An arginine stands on one strand of the target, a porin from Halomonas, with a patch of hydrophobic side chains nearby. The binder facing it is a nanobody, numbered here sequentially rather than by an antibody scheme.

Target: MFGQNEQASDVTSYASPHFGGFQFVGAAIAVDAQNDQDFDVYTGRLLYNEGPLNFGLGHTKIKRPGIDSLYRTSFGLGYDLGMFQLGGVYEHNNDRENSNASSDFDAWAINISADLTDKWSLSAGYAENDKNLDLDNDVVVGSVRHHFNKKVYAFLEAARYDRTDNNVSGGLNVSF

Starting binder: EVQLVESGGGLVQAGGSLRLSCVASGIISDNSVLAWYRQPPGNERDWVATIYRNRKGYADSVKGRFTVSRDNAKNTLYLQMNSLEPEDTATYYCWDVERIIWGQGTLVTVSS

This is the structural model for those sequences.
Amino acid sequence: MFGQNEQASDVTSYASPHFGGFQFVGAAIAVDAQNDQDFDVYTGRLLYNEGPLNFGLGHTKIKRPGIDSLYRTSFGLGYDLGMFQLGGVYEHNNDRENSNASSDFDAWAINISADLTDKWSLSAGYAENDKNLDLDNDVVVGSVRHHFNKKVYAFLEAARYDRTDNNVSGGLNVSF
Amino acid sequence: EVQLVESGGGLVQAGGSLRLSCVASGIISDNSVLAWYRQPPGNERDWVATIYRNRKGYADSVKGRFTVSRDNAKNTLYLQMNSLEPEDTATYYCWDVERIIWGQGTLVTVSS
């Protein structure tokens, strides 16, 4: 019963050379899921980074045996204002079980973060979707981090959801 | 931009249990494809588990011992690790497959 770790989920990925601030990245993963609920993910993103500006344009297919594939198109934008970092993302989801276009949905998020000092940073974000079947359609999140050094930080995060209980979480992160 | 923050790592005795959390900001829902990976000291990053809606996949080395789950209300991905072995010692990473975003990792050390 040795050598059975060969069944790990395989990821095939590609990253192009950079060309004029652009890079294309892609990945494909095949997941052997429990109860014969396998699924495959194919994703590609065009990334741009020049000076303070970054953006990404992505397209994803999730293949689900026995139902129509999900297609997701996304656009993200970020801008670095020095002490502040701004970001936003938008997604459109074609999730048509039984070819019903009413199950398609949009999602978007915005965020801001601030590096107040070399050791302290704050962030806040808002996310929303218009999927009628979800329990929560929006969330506001705030967080604070304290960096003891480049490898260790403590954090505290709080979130407010539109339909369920708010949460507060905290922890310590250690990188090697 | 989506941020992923792992927590719950620490030192645990062999045979013990530990629950890792990954809190996400931004557009993370049960439609997201989220995964756990681990990197043992001095080794490459290995796949552990992936979740998409009700679909869950596990590496053979952790089947029956680890459980991936998601709390949609808290936008949090979990990894419940039971019957831990010294070979499970690694930095554990949360990964958003589609956005190609990794968390910074949380260290799990399993002593004999």

That arginine is the target's R72. All structures and binding effects here are computed, not measured. Each step makes swaps in the working design, the best binder so far. Swapped residues are the binder's, and the residues they touch are the target's.

Q: N31 hydrogen-bonds to target R72 and K131, Y52 rests on F39 and I62, G57 grazes V31, and E98 forms a salt bridge with R72. Would N31W+Y52F+G57Y+E98T likely compromise the binder's hold?

A: Yes, the predicted hold is far weaker, and no reliable pose emerges. Lost polar contacts or added bulk could be responsible.

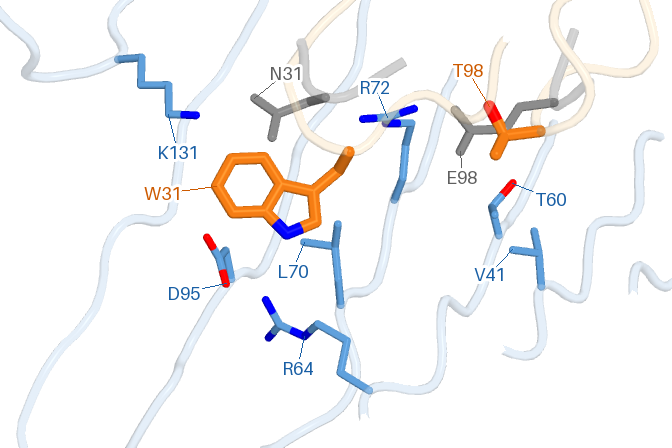
N31W and E98T near target T60, R72 and K131, with old side chains gray, new ones orange and target residues blue. Each close-up shows one of several predicted models, with close polar atoms joined by dashes; the text counts only contacts that most of the models share.

Q: Y52, in CDR2, lies against target F39 and I62. Should Y52F alone go into affinity maturation?

A: It is optional; predicted binding is about the same, and the working design stays. The pose differs, with F52 on L70, D95 and F105, so the hydroxyl seems dispensable for binding but may influence placement.

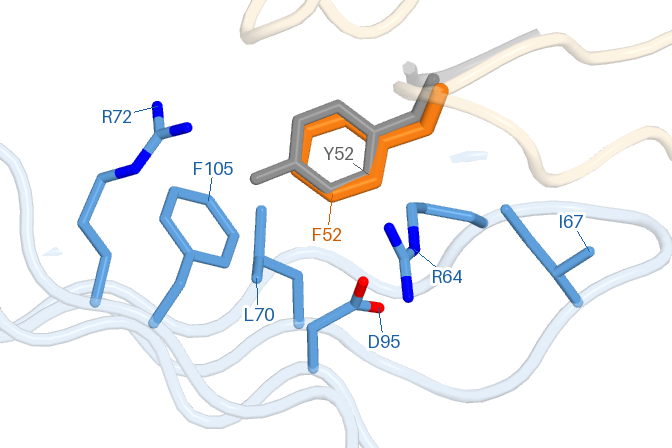
Y52F near target L70, D95 and F105, with the old binder laid onto the new pose.

Q: How does Y52D, which trades that ring on F39 and I62 for an acid, affect the favourability of binding?

A: The computed favourability hardly moves, so the swap is set aside. The pose again differs, and D52 forms a salt bridge with target R64, perhaps offsetting the lost packing.

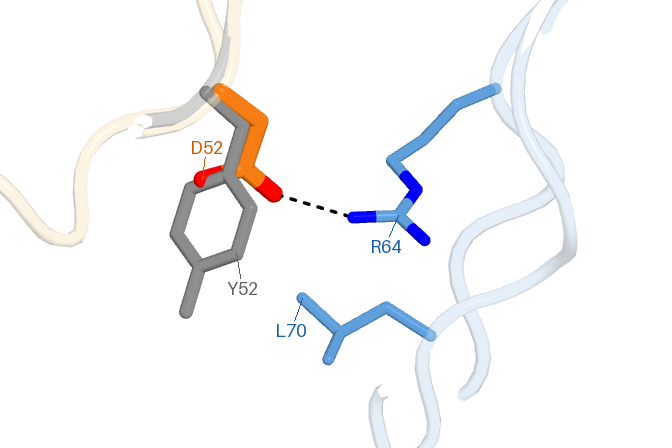
Y52D near target R64 and L70, with the old binder laid onto the new pose.

Q: R55 hydrogen-bonds to the backbone of target Q37 and D38, Y58 leans on Q34, G57 skims V31, and I51 has no steady partner. Is my colleague right that I51L+R55N+G57E+Y58L binds more poorly than the working design?

A: The prediction agrees, by a wide margin, and yields no trustworthy pose. Asparagine may be too short to replace R55, though any of the swaps could contribute.

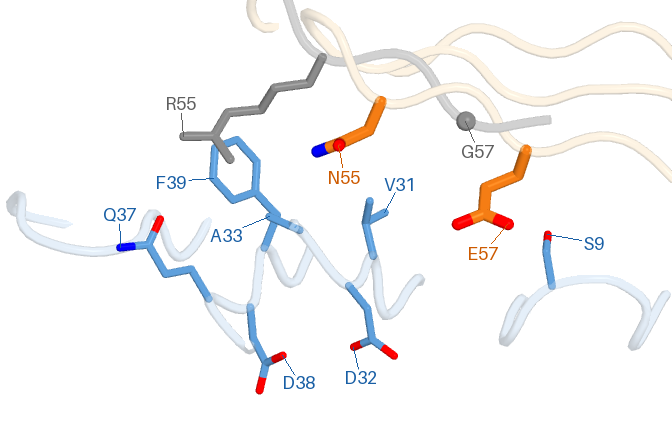
R55N and G57E near target V31, D32, Q37 and D38.

Q: N54 only brushes target Q37. Would you tell me whether N54D binds more tightly or more loosely?

A: Neither; modelled binding is comparable, and the working design stands. D54 also just brushes Q37, probably leaving its charge little to do.

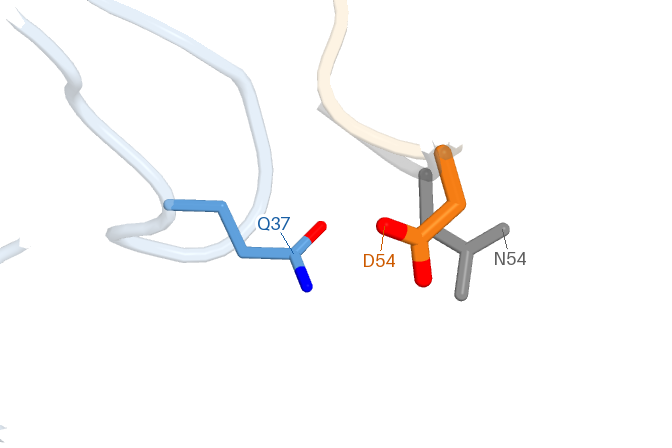
N54D beside target Q37.

Q: T50, in CDR2, sits against target V31 and F39. What consequence does T50Y have?

A: Predicted binding becomes much weaker, with no dependable pose. A tyrosine ring probably cannot fit where threonine does.

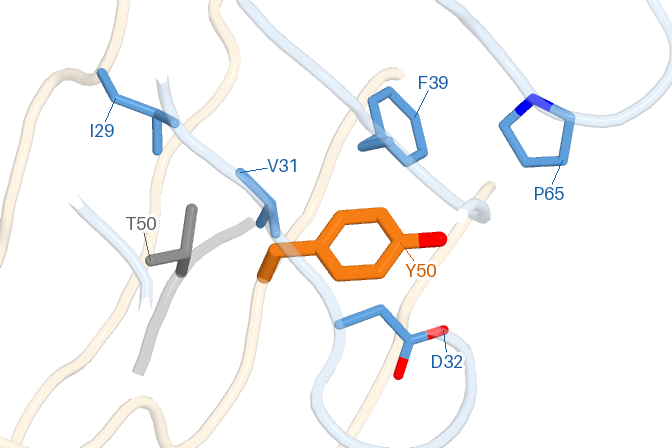
T50Y near target I29, V31 and F39.

Q: Besides T50 on V31 and F39 and G57 beside that patch, R53 pairs with target D95 near the positive R64 and K131, and K56 bonds backbone to backbone with Q34. Would T50S+R53S+K56D+G57Y likely loosen the hold?

A: Yes, greatly, in the prediction, and no convincing pose is found. Losing the D95 pairing or crowding position 57 might explain it.

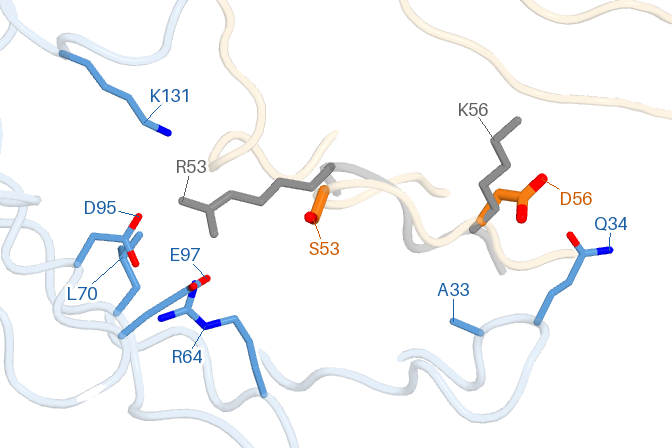
R53S and K56D near target Q34, R64 and D95, with the variant laid onto the earlier pose.

Q: V33 in CDR1 touches target V41, while in CDR3 E98 pairs with R72 and R99 grazes R45. Should V33P+E98Q+R99L go into affinity maturation?

A: No; it seems to undermine predicted binding severely, leaving the pose unresolved. Glutamine cannot form the salt bridge, and proline may distort CDR1.

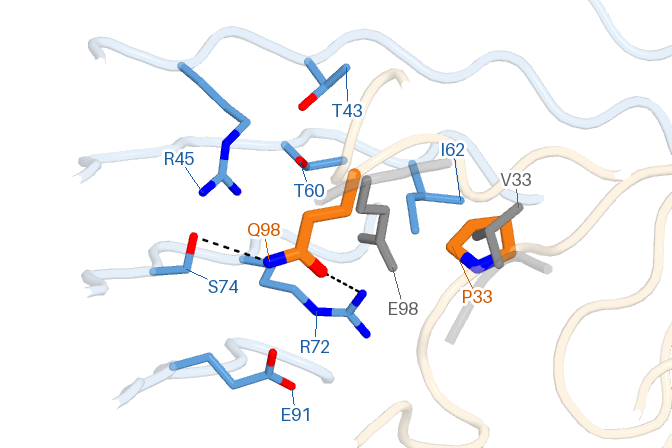
E98Q and V33P near target R45, T60 and R72.

Q: I51 has no steady contact, Y52 covers target F39 and I62, R53 pairs with D95, and R55 grips the Q37 and D38 backbone. How does I51F+Y52F+R53I+R55Y affect the favourability of binding?

A: It goes down in the prediction, and the pose shifts. F52 keeps its partners and Y55 lies on F39, R64 and P65, but I53 hardly reaches L70. The D95 salt bridge and the hydrogen bonds to Q34, Q37 and D38 vanish, and the new contacts apparently do not repay them.

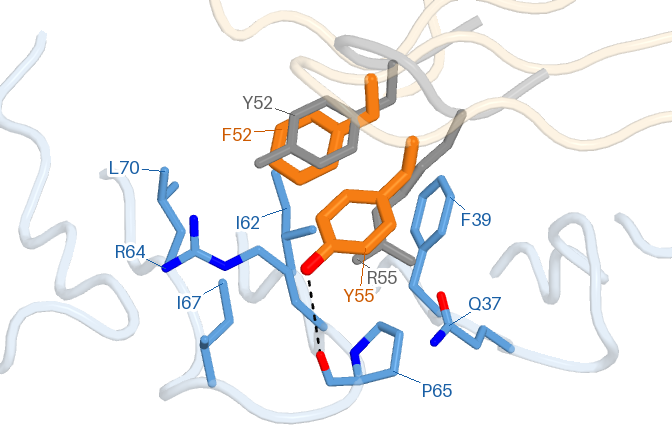
R55Y and Y52F near target F39, I62, R64 and P65.

Q: Y52 still rests on target F39 and I62. Does Y52I bind more poorly, as my colleague thinks?

A: Yes, far more poorly by prediction, with no reliable pose. Since both phenylalanine and aspartate are tolerated, isoleucine's branching next to the backbone may be the trouble.

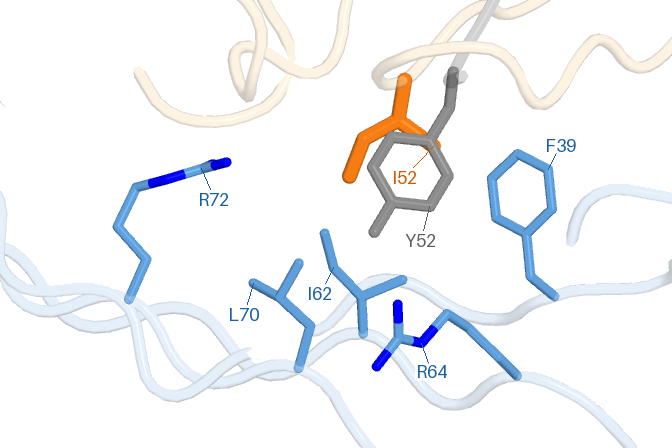
Y52I near target F39 and I62.

Q: S32 has no steady partner, Y52 lies on target F39 and I62, K56 bonds to the Q34 backbone, and R99 skims R45. Does S32H+Y52F+K56L+R99W bind more tightly or more loosely?

A: More tightly, the prediction says, and this becomes the working design. H32 hydrogen-bonds to target E91 and W99 lies against R45 and V89, while F52 and L56 keep the earlier contacts. Filling two underused positions plausibly helps, though neither swap is tested alone.

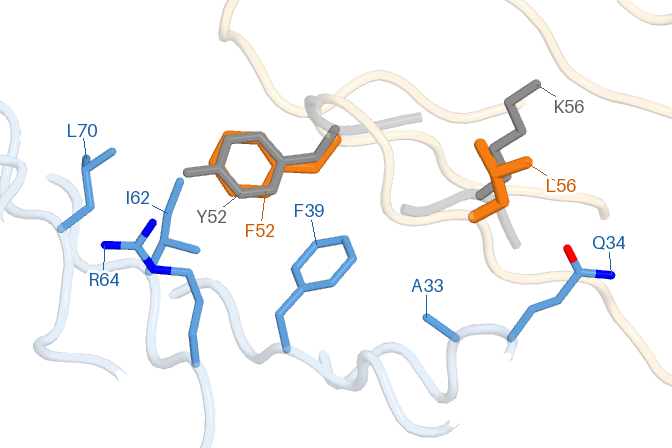
Y52F and K56L near target Q34, F39 and I62.

Q: D30 grazes target L135, F52 covers F39 and I62, L56 bonds to Q34, and I100 spans V25, G26, A27 and T43. What consequence does D30N+F52I+L56F+I100V have?

A: Computed binding becomes much weaker. I52 keeps only F39, V100 keeps only V25, and F56 loses the Q34 bond. The binder's N31 also lets go of K131, so the damage probably comes from several places.

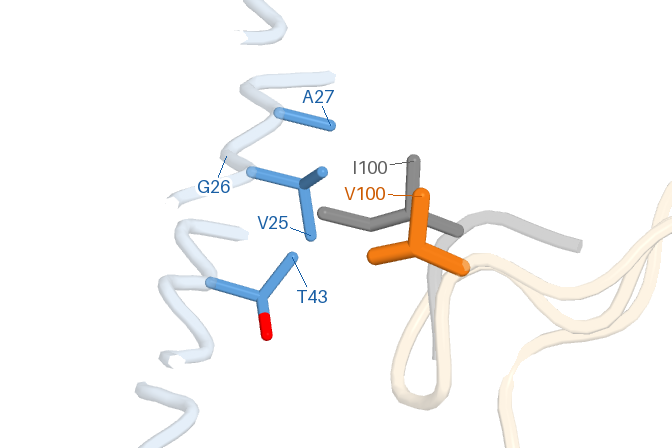
I100V near target V25, G26, A27 and T43.

Q: N31, in CDR1, hydrogen-bonds to target K131. Would N31E likely compromise the hold?

A: Unlikely; the predicted hold tightens, and E31 joins the working design. It forms a salt bridge with K131, rests on F105 and makes a backbone hydrogen bond to R72. A longer, negative side chain seems to suit this positive corner.

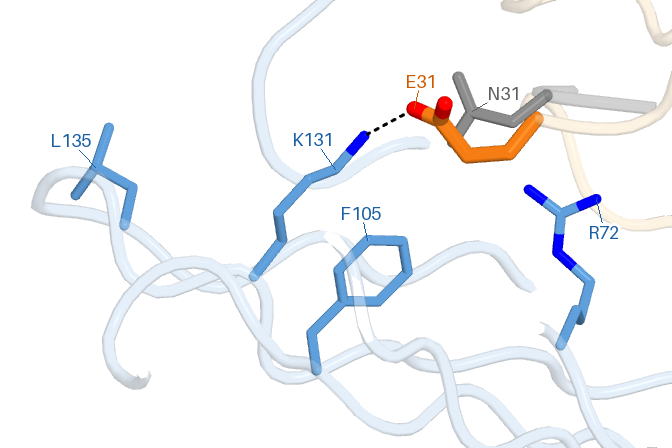
N31E near target R72, F105 and K131.

Q: E98 pairs with target R72, touches T60 and makes a backbone hydrogen bond to T43. Should E98S go into affinity maturation?

A: No; predicted binding drops sharply, and no credible pose remains. With only one swap involved, the lost salt bridge is the likeliest cause, consistent with the earlier sets that neutralize this position.

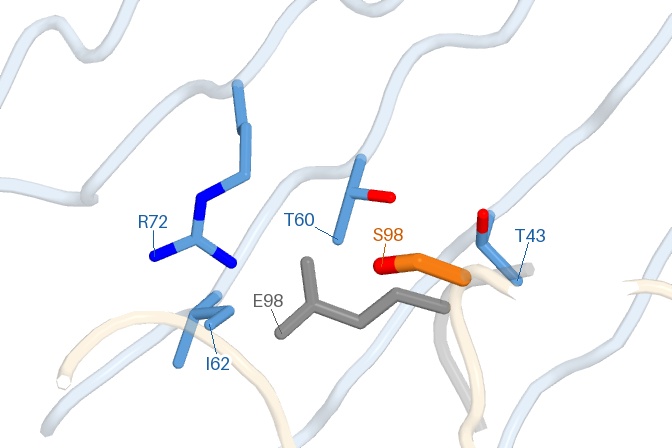
E98S near target T43, T60 and R72, with the variant laid onto the earlier pose.

Q: V33 touches target F39 and V41, T50 touches V31, F52 covers F39 and I62, and L56 bonds to Q34. How does V33Y+T50I+F52W+L56R affect the favourability of binding?

A: The computed favourability falls steeply. Y33 and I50 reach more of the hydrophobic patch, but W52 leaves F39, R56 loses Q34, and the binder's R55 releases Q37 and D38. The extra bulk may push CDR2 off that target loop.

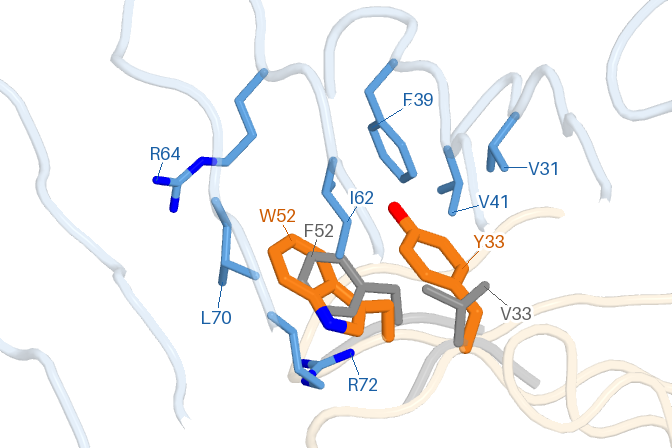
V33Y and F52W near target V31, F39, V41 and I62.

Q: I27 rests on target V89 and A109, S29 grazes E91, and E98 pairs with R72. Is my colleague right that I27V+S29F+E98D binds more poorly?

A: No, it is predicted to bind more strongly and becomes the working design. F29 spreads over target V89, E91, A107, W108 and A109, while V27 moves to A127. D98 keeps the R72 salt bridge and adds a hydrogen bond to T60, although the binder's D30 loses a pairing with K131. The new ring may supply much of the gain, but the swaps are not separated.

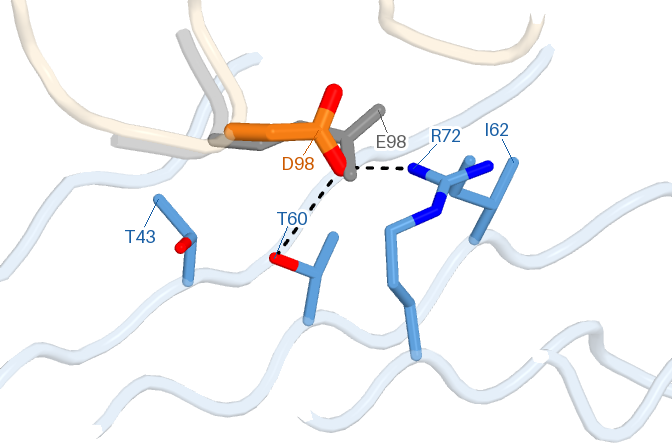
E98D near target T43, T60 and R72.

This design is the best overall, with a confidently modelled interface and predicted binding far better than at the start. It carries I27V+S29F+N31E+S32H+Y52F+K56L+E98D+R99W.

Final binder: EVQLVESGGGLVQAGGSLRLSCVASGVIFDEHVLAWYRQPPGNERDWVATIFRNRLGYADSVKGRFTVSRDNAKNTLYLQMNSLEPEDTATYYCWDVDWIIWGQGTLVTVSS

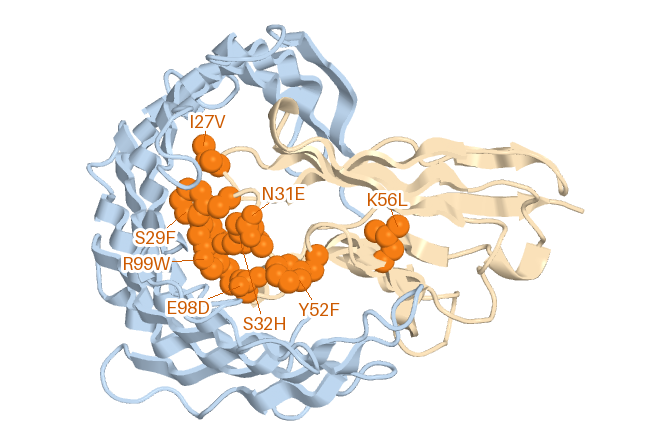
The final complex, with the target pale blue, the binder pale orange and side chains that differ from the start as orange spheres.

The predictions favor acids facing the target's positive residues: glutamate at binder position 31 for K131, and aspartate or glutamate at 98 for R72. Single swaps support both positions. With evidence only from grouped swaps, they also favor rings at 29, 32 and 99 around target V89 and E91, and isoleucine at 100 over V25 and A27.

In CDR2, the favored arrangement has phenylalanine or tyrosine at 52 on target F39 and I62, R53 paired with D95, R55 holding the Q37 and D38 backbone, and the backbone of 56 bonded to Q34. The clearest things to avoid are a neutral residue at 98, tyrosine at 50 and isoleucine at 52. Extra bulk against the target's V31 and F39 patch also looks risky, even when it adds contacts.